Nanobody swaps against limonene-1,2-epoxide hydrolase

A tryptophan on a short helix is the landmark of this site on limonene-1,2-epoxide hydrolase from Actinomycetota, with loops and strand residues lying around it. The binder is a nanobody, numbered sequentially along its chain rather than by an antibody scheme. All structures and binding changes here are model predictions, not experimental observations.

Target sequence: MASASDNEQLVRDMLSAWERRDSRFILEHLTEDAVYHAVPLRPVIGKAALTPWVTSFEDVAPGRLEVRNQVAGGDVVMNERTDHITIEGTEVSLAICAVFEIEEGRIRAWREYFDLAGLRASLP

Starting nanobody: EVQLVESGGGLVQAGESLRLSCAASGSIDYLDFIGWYRQPPGKQREGVAAILFGITEGYAESVKGRFAISKANAKNTVYLQMNSLRPEDTAVYYCKVIEGPDVYWGQGTQVTVSS

Predicted structure:
């Protein structure tokens, strides 16, 4: 049985795996019905749909993920991040609040909230 | 099924620039992954640049700062701007998209960079 402390560590490990492009670790810690949702965009539903997407990271670096604050309660972890990414040719620091729902040591839902319209309006 | 056609390859000298295009048979604005890959002579295909969820760009370390990926959704076209080309950039360049569980590849376009 996973504790809130275990769930908090899982999320930290998952973010590290994304930065390292460790697709095996990422896929092993998603449920079969996992949903990834960058909320201003469309969700990716199910590990089958996520698998080719995640494995495509192995050659290209999507950015750095800087956790500012993280809290856990029950099967939910939330964090506040600054993600250092490139959008439309510009390197930006994107403020994100994320929610993770965890089922027995695996992530079932990963939602990311951010202001895409504001970000795009601020680009050159 | 998404069909992809690359164009814009050719022979250039080191230090020059080239722009590749990949025309898609349908809308690209909601695809999970759009990217460029290349296969150098005698080597395995490797990733070059990608747009994730239509917004976030990722690059291979060997091309970061020299290559830029972009897209024009109204034209269903993705681009790769290649600047400061080097002989080691010589490869067949492929466009790749992912729609849900499905992966689609183009036929490739040859880029040759002479010293």
């Amino acid at each position: 049985m996973a504790s809130a402390s275990d769930n908090e560590q899982l999320v930290r490990d998952m973010l590290s795996a994304w930065e390292r492009r460790d697709s095996r670790f990422i896929l092993e810690h998603l449920t079969e019905d996992a949903v990834y949702h960058a909320v201003p965009l469309r969700p990716v539903i199910g590990k089958a749909a996520l698998t080719p997407w995640v494995t495509s990271f192995e050659d290209v670096a999507p950015g750095r993920l800087e956790v500012r604050n993280q809290v856990a309660g029950g099967d939910v972890v939330m964090n506040e991040r600054t993600d250092h990414i490139t959008i439309e040719g510009t390197e930006v620091s994107l403020a994100i609040c994320a929610v993770f729902e965890i089922e027995e040591g695996r992530i079932r839902a990963w939602r990311e909230y951010f202001d895409l319209a504001g970000l795009r309006a601020s680009l050159p | 099924e998404v069909q992809l056609v690359e164009s814009g390859g050719g022979l250039v000298q080191a230090g020059e620039s080239l722009r590749l295009s990949c025309a898609a048979s349908g809308s690209i604005d909601y695809l999970d992954f759009i990217g460029w890959y290349r296969q150098p002579p005698g080597k395995q295909r490797e990733g070059v640049a990608a747009i994730l969820f239509g917004i976030t760009e990722g690059y291979a370390e060997s091309v970061k700062g020299r290559f830029a990926i972009s897209k024009a959704n109204a034209k269903n076209t993705v681009y790769l701007q290649m600047n400061s080309l080097r002989p080691e950039d010589t490869a067949v360049y492929y466009c790749k998209v992912i729609e849900g569980p499905d992966v689609y590849w183009g036929q490739g376009t040859q880029v040759t960079v002479s010293s």

At the start, the binder's CDR1 meets target Arg42, Trp53 and Ser56, CDR2 runs along the target's Ile85 to Gly89 stretch and reaches Ala61, and CDR3 rests on target Ala49 and Pro52. Every swap is in the binder. Each mutant is compared with the parent sequence, the best design so far.

With Ile55→Leu and Gly58→Ala in CDR2, the mutant ranks about level with the parent and is set aside. Leu55 trades target Leu41 for Ile87 while keeping Phe114 and Leu116, and Ala58 settles against target Val60. Exchanging one greasy contact for another may change little.

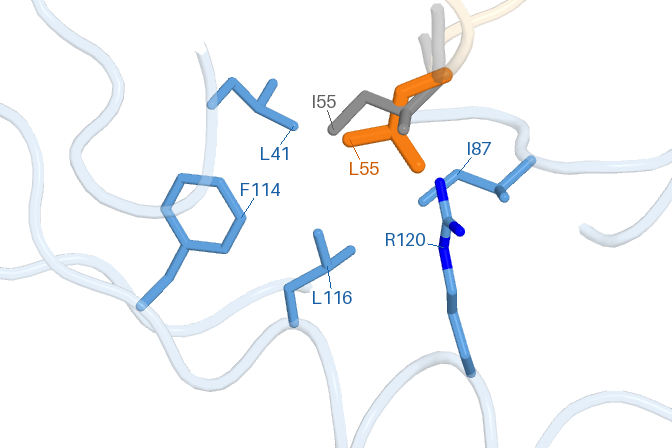
Ile55→Leu near target Leu41, Ile87, Phe114 and Leu116, with the old side chain gray, the new one orange and target residues blue. Only one of the repeated predictions is pictured each time, with dashes for its possible hydrogen bonds; some don't hold up in repeat predictions, and the text doesn't count them.

Leu52→Ser in CDR2 and Gly100→Asp in CDR3 rank lower. Ser52 still touches target Phe57 but offers the ring less nonpolar surface. Asp100 only grazes target Val44 and Ala49, bringing a charge with no partner. Either could be the cost.

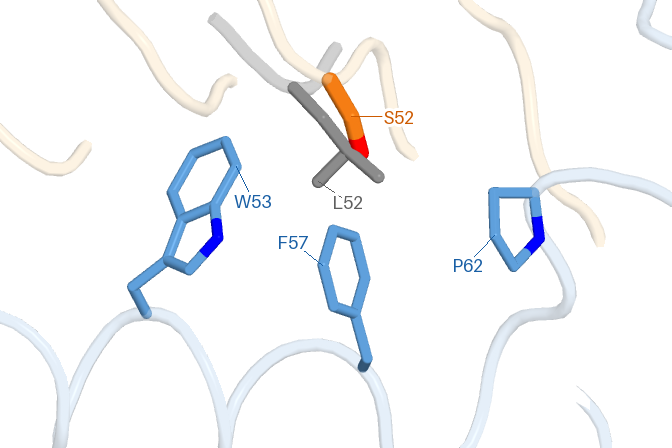
Leu52→Ser beside target Trp53, Phe57 and Pro62.

Asp32→Asn in CDR1, paired with Phe53→Leu in CDR2, ranks higher and becomes the parent sequence. Asn32 keeps the backbone hydrogen bond to target Trp53 and adds contact with Val44. Leu53 gives up that valine but holds target Tyr36 and Trp53. A neutral amide plausibly suits this nonpolar patch better than a carboxylate, though the two effects cannot be separated.

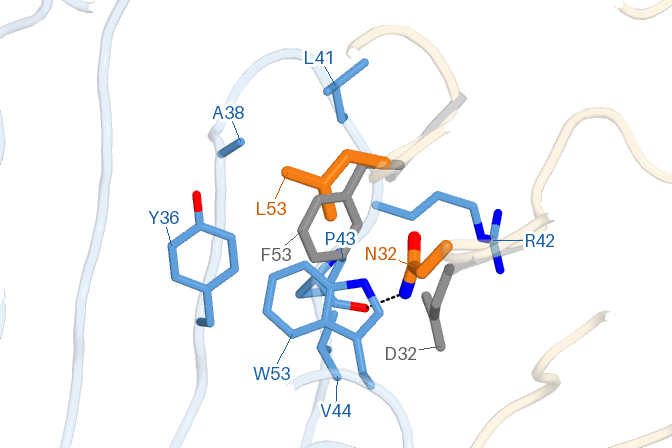
Phe53→Leu and Asp32→Asn around target Tyr36, Val44 and Trp53.

Tyr30→Glu and Asn32→Leu, both in CDR1, leave the ranking about unchanged, and the parent stays. Glu30 adds a salt bridge to target Arg42, and Leu32 lies against target Trp53 as well as Val44. Losses elsewhere, including the backbone hydrogen bond from binder Gly47 to target Asp59, may offset these gains.

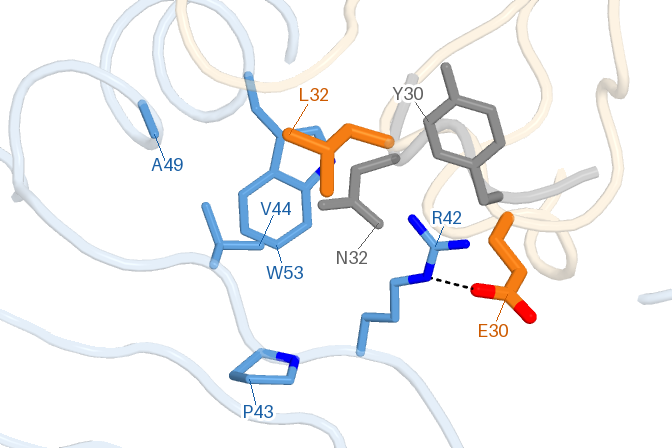
Asn32→Leu and Tyr30→Glu near target Arg42, Val44 and Trp53.

Combining Gly58→Ala with Ile98→Val in CDR3 gives a higher rank, and both swaps are carried forward. The alanine's methyl meets target Val60, which glycine hardly reached, and the shorter Val98 still covers target Pro52. Binder Phe33 also picks up target Phe57. Ala58 appeared earlier in a level mutant, so it cannot simply be given the credit.

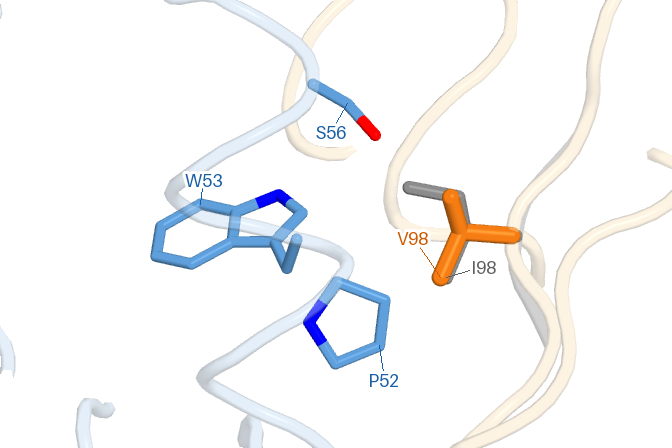
Ile98→Val beside target Pro52, Trp53 and Ser56.

Tyr59→Trp in CDR2 with Val98→Tyr ranks far lower. Trp59 keeps the main-chain hydrogen bond with target Ala61 and adds Thr86. Tyr98 spreads from target Pro52 onto Val44, Ala49 and Trp53, and hydrogen-bonds to the Ala49 backbone. These gains do not explain the drop, although the larger rings may shift the loops, since binder Ile55 leaves target Leu41 and binder Pro101 leaves Ala48.

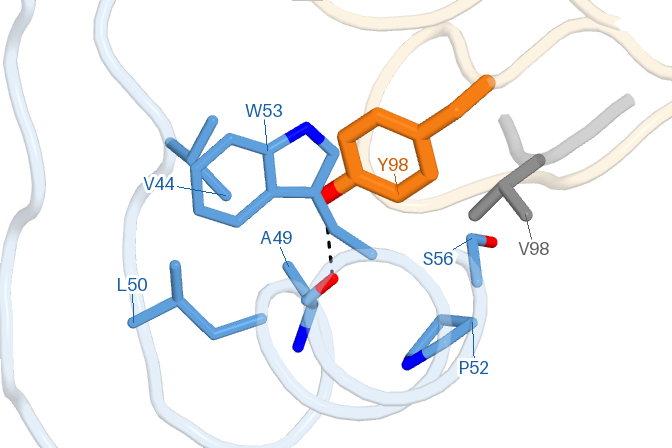
Val98→Tyr among target Val44, Ala49, Pro52 and Trp53.

The mutant carrying Asn32→Leu and Val103→Tyr ranks lower. Leu32 again adds packing on target Trp53, but in CDR3 Tyr103 only brushes target Pro52, where valine sat snugly. Since Leu32 was tolerated earlier, the tyrosine is the likelier cause.

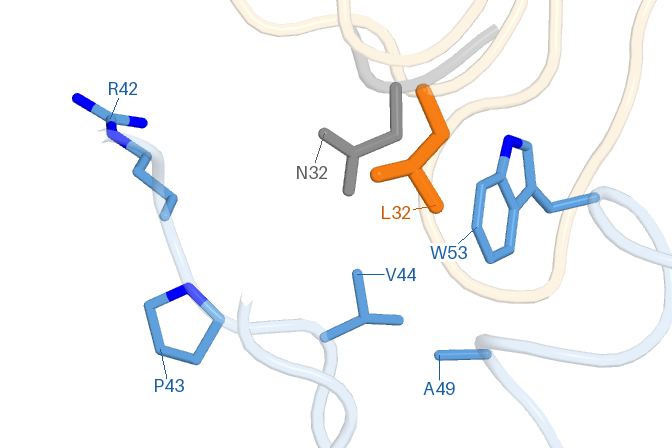
Asn32→Leu near target Val44, Ala49 and Trp53.

For Leu52→Glu and Glu57→Ser in CDR2, the ranking is about the same, so neither is kept. Glu52 retains target Phe57 and adds a salt bridge to Arg21 and a hydrogen bond to Trp53. Ser57 loses the hydrogen bonds to the backbone of target Glu88 and Gly89, yet preserves its main-chain pairing with Thr86. Gains and losses may cancel.

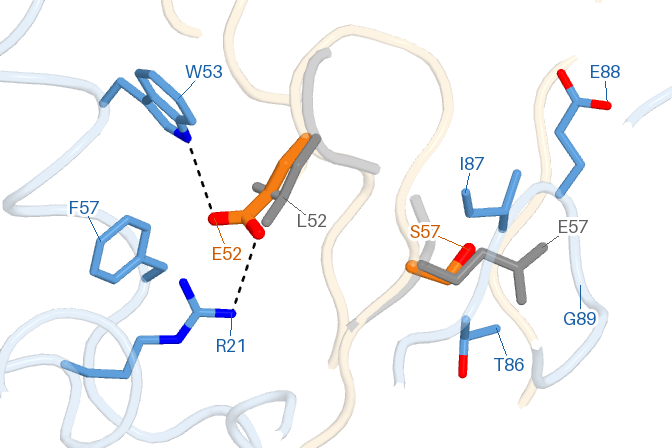
Glu57→Ser and Leu52→Glu with target Arg21, Trp53, Phe57 and Thr86 to Gly89.

Glu57→Asn together with Tyr59→Thr drops far lower. Both residues now make only glancing contact, and their main-chain hydrogen bonds with target Thr86 and Ala61 vanish. Although those bonds use backbone atoms, the side chains probably help hold CDR2 where they can form.

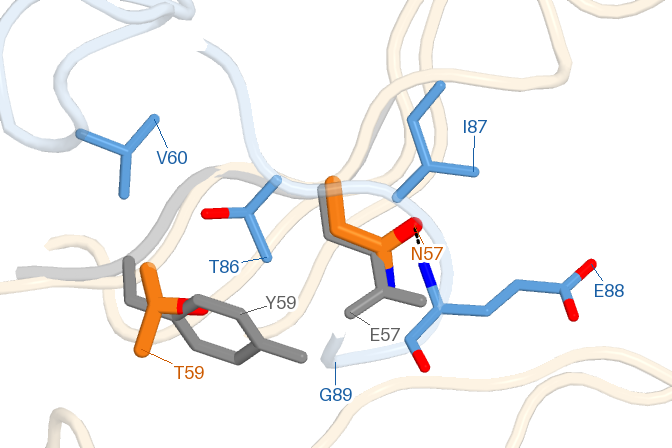
Glu57→Asn and Tyr59→Thr near target Val60, Thr86 and Glu88.

Two aromatic swaps, Asn32→Trp and Leu53→Tyr, rank far lower. Trp32 adds packing on target Trp53, and Tyr53 reaches target Ala38 beyond the Tyr36, Leu41 and Trp53 that leucine covered. Binder Ile55 and Pro101 again lose target Leu41 and Ala48. Crowding is a possible reason, but the contacts do not establish it.

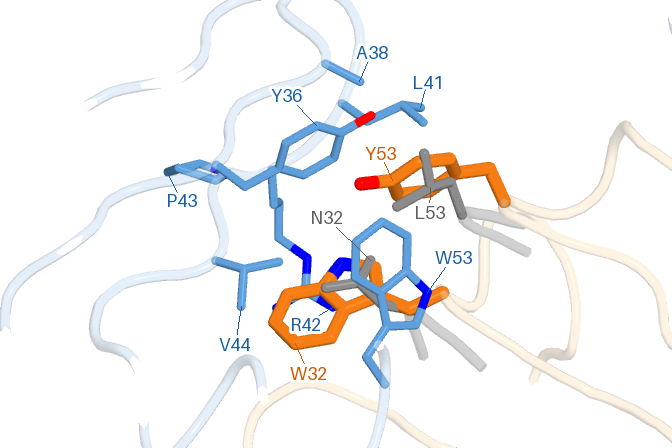
Leu53→Tyr and Asn32→Trp around target Tyr36, Ala38, Val44 and Trp53.

When Asn32→Leu is paired with Tyr59→Glu, the mutant ranks lower. Leu32 behaves as before, and Glu59 retains the main-chain bond with target Ala61. Binder Phe33 loses target Phe57, but the local contacts offer no clear explanation. Tyrosine may supply support that glutamate cannot.

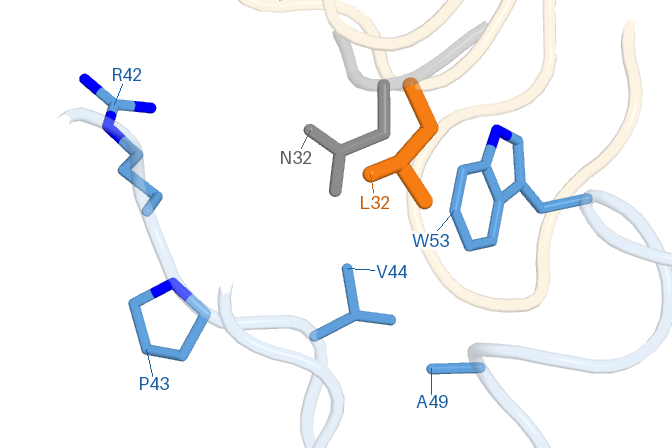
Asn32→Leu beside target Arg42, Val44 and Trp53.

Glu57→Ser with Tyr59→Trp ranks far lower. Ser57 scarcely reaches target Glu88, Trp59 merely skims target Asp59, and the main-chain bonds to Thr86 and Ala61 are gone. Each swap kept its bond in an earlier mutant, which suggests that changing both together unseats this part of CDR2.

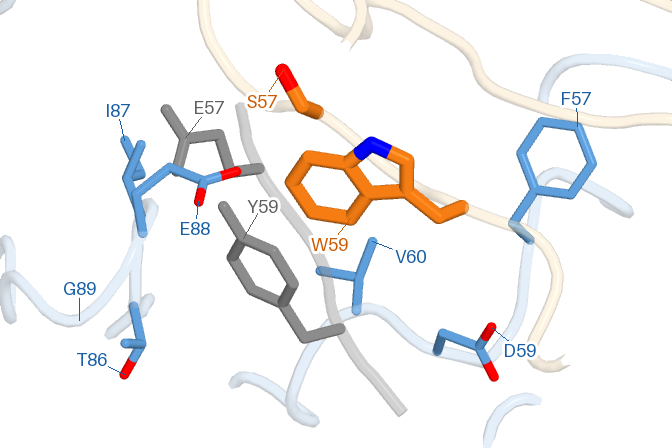
Glu57→Ser and Tyr59→Trp near target Asp59, Val60, Thr86 and Glu88.

Tyr30→Asn and Thr56→Val rank higher, giving a new parent sequence. In CDR1, Asn30 still lies against target Arg42. In CDR2, Val56 stays on target Ile85, with a methyl in place of threonine's hydroxyl, a reasonable match for a hydrocarbon neighbor. Binder Ala58 also gains target Pro62. Neither swap is tested alone.

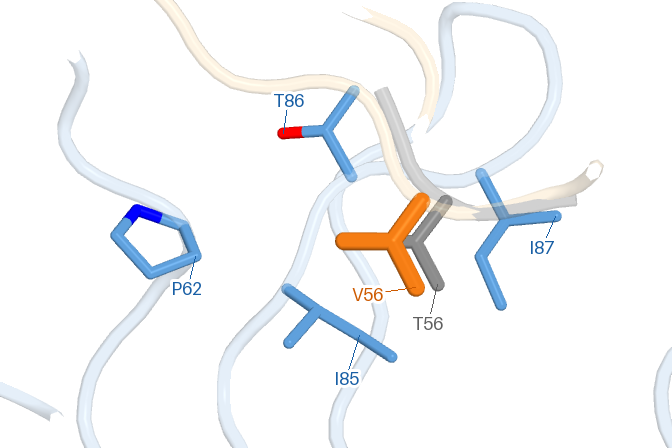
Thr56→Val beside target Ile85, Thr86 and Pro62.

Phe33→Leu in CDR1, alongside Tyr59→Trp, comes out lower. Leu33 largely withdraws from target Ser56, and binder Tyr37 loses its hydrogen bond to that serine's backbone. Trp59 again fails to pair with target Ala61. The mutant appears to loosen two attachment points at once.

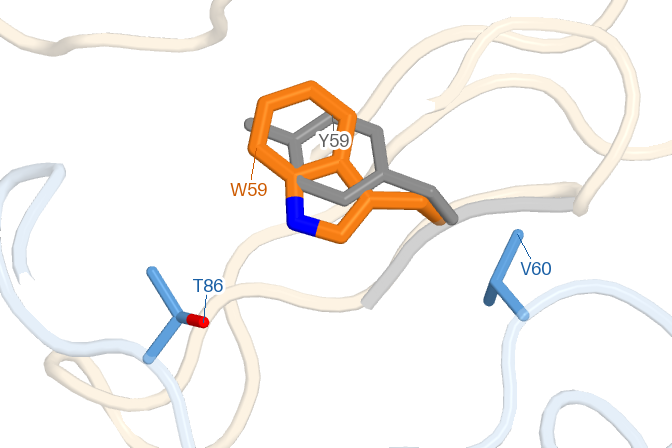
Tyr59→Trp near target Val60 and Thr86.

With Leu52→Ala and Val98→Trp, the rank falls far lower. Both new residues keep their old target partners, Phe57 and Pro52 respectively, and both add Trp53. However, binder Asn32 loses its backbone bond to target Trp53, Asn30 leaves Arg42, and Tyr37 lets go of Ser56. A large ring at position 98 may displace its neighbors, though the shortened side chain at 52 could also matter.

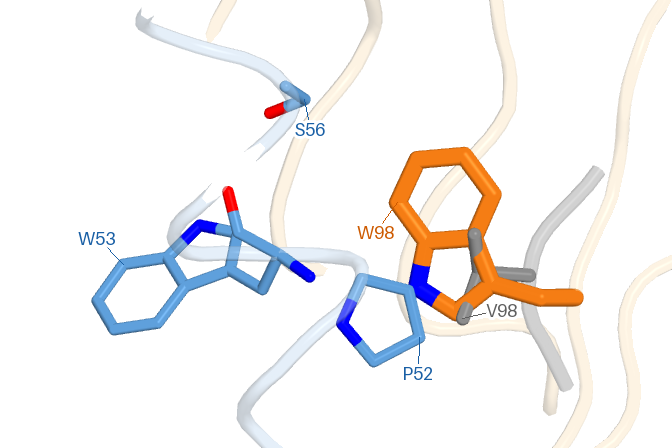
Val98→Trp against target Pro52, Trp53 and Ser56.

Ile55→Phe and Ala58→Tyr in CDR2 rank lower. Phe55 adds target Phe114 and Leu116 to Leu41 and Ile87, while Tyr58 adds target Ala61 to Val60 and Pro62. The backbone bond from binder Gly47 to target Asp59 is lost, so the extra bulk may come at the price of a shifted fit.

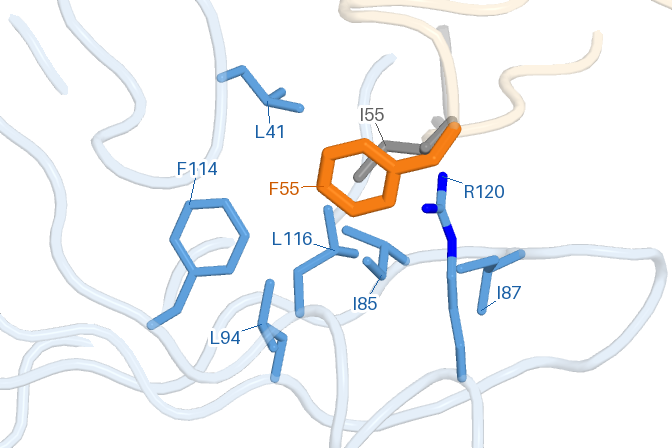
Ile55→Phe among target Leu41, Ile87, Phe114 and Leu116.

Ile55→Val combined with Gly100→Phe ranks far lower. The shorter Val55 keeps target Ile87 but no longer reaches Leu41. Phe100 presses onto target Val44 and Trp53, where glycine made no contact, while binder Asn32 loses Val44 and Pro101 loses Ala48. The ring may be competing for space that CDR1 already uses.

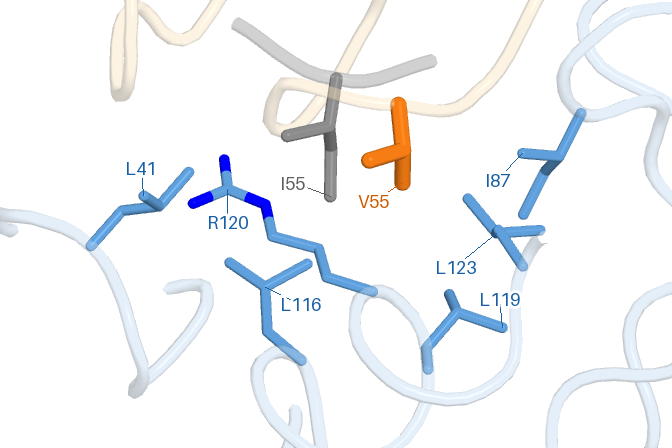
Ile55→Val near target Leu41, Ile87 and Leu116.

The best design overall carries Tyr30→Asn, Asp32→Asn, Phe53→Leu, Thr56→Val, Gly58→Ala and Ile98→Val. It ranks far higher than the start, and its interface is predicted with confidence.

Final nanobody: EVQLVESGGGLVQAGESLRLSCAASGSIDNLNFIGWYRQPPGKQREGVAAILLGIVEAYAESVKGRFAISKANAKNTVYLQMNSLRPEDTAVYYCKVVEGPDVYWGQGTQVTVSS

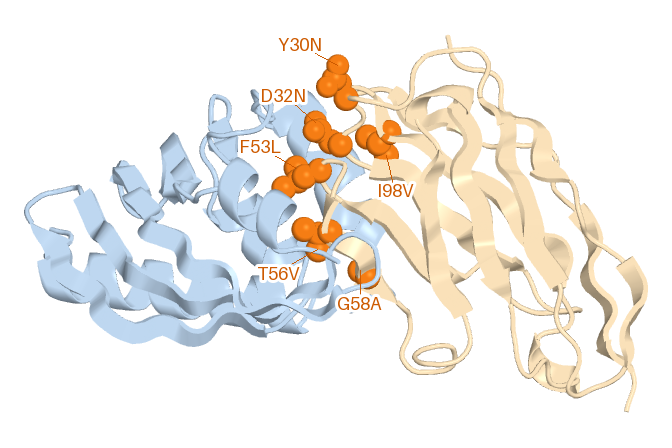
The final complex, with the target pale blue, the binder pale orange and side chains that differ from the start as orange spheres.

Against this target, the predictions favor modest side chains on the nonpolar patches. Around target Trp53 and Val44, that means neutral Asn32 and aliphatic Leu53 on the binder. Binder Leu52 covers target Phe57, Ile55 spans Leu41 and Ile87, Val56 meets Ile85, Ala58 sits on Val60 and Pro62, and Val98 rests on Pro52. Target Arg42 accepts a small polar residue at binder position 30, with no evident advantage from a salt bridge.

They also favor preserving the main-chain bonds from binder Glu57 to target Thr86 and from Tyr59 to Ala61, along with Phe33, Tyr37 and Lys96 around target Ser56. Every mutant that replaces binder Tyr59 or Gly100 ranks lower, as does every one that shrinks Leu52 to serine or alanine or introduces an aromatic ring at 32, 53, 55, 58, 98 or 103. Because the swaps come in pairs, these are patterns rather than isolated effects, but they suggest avoiding bulk added merely to touch more of the target.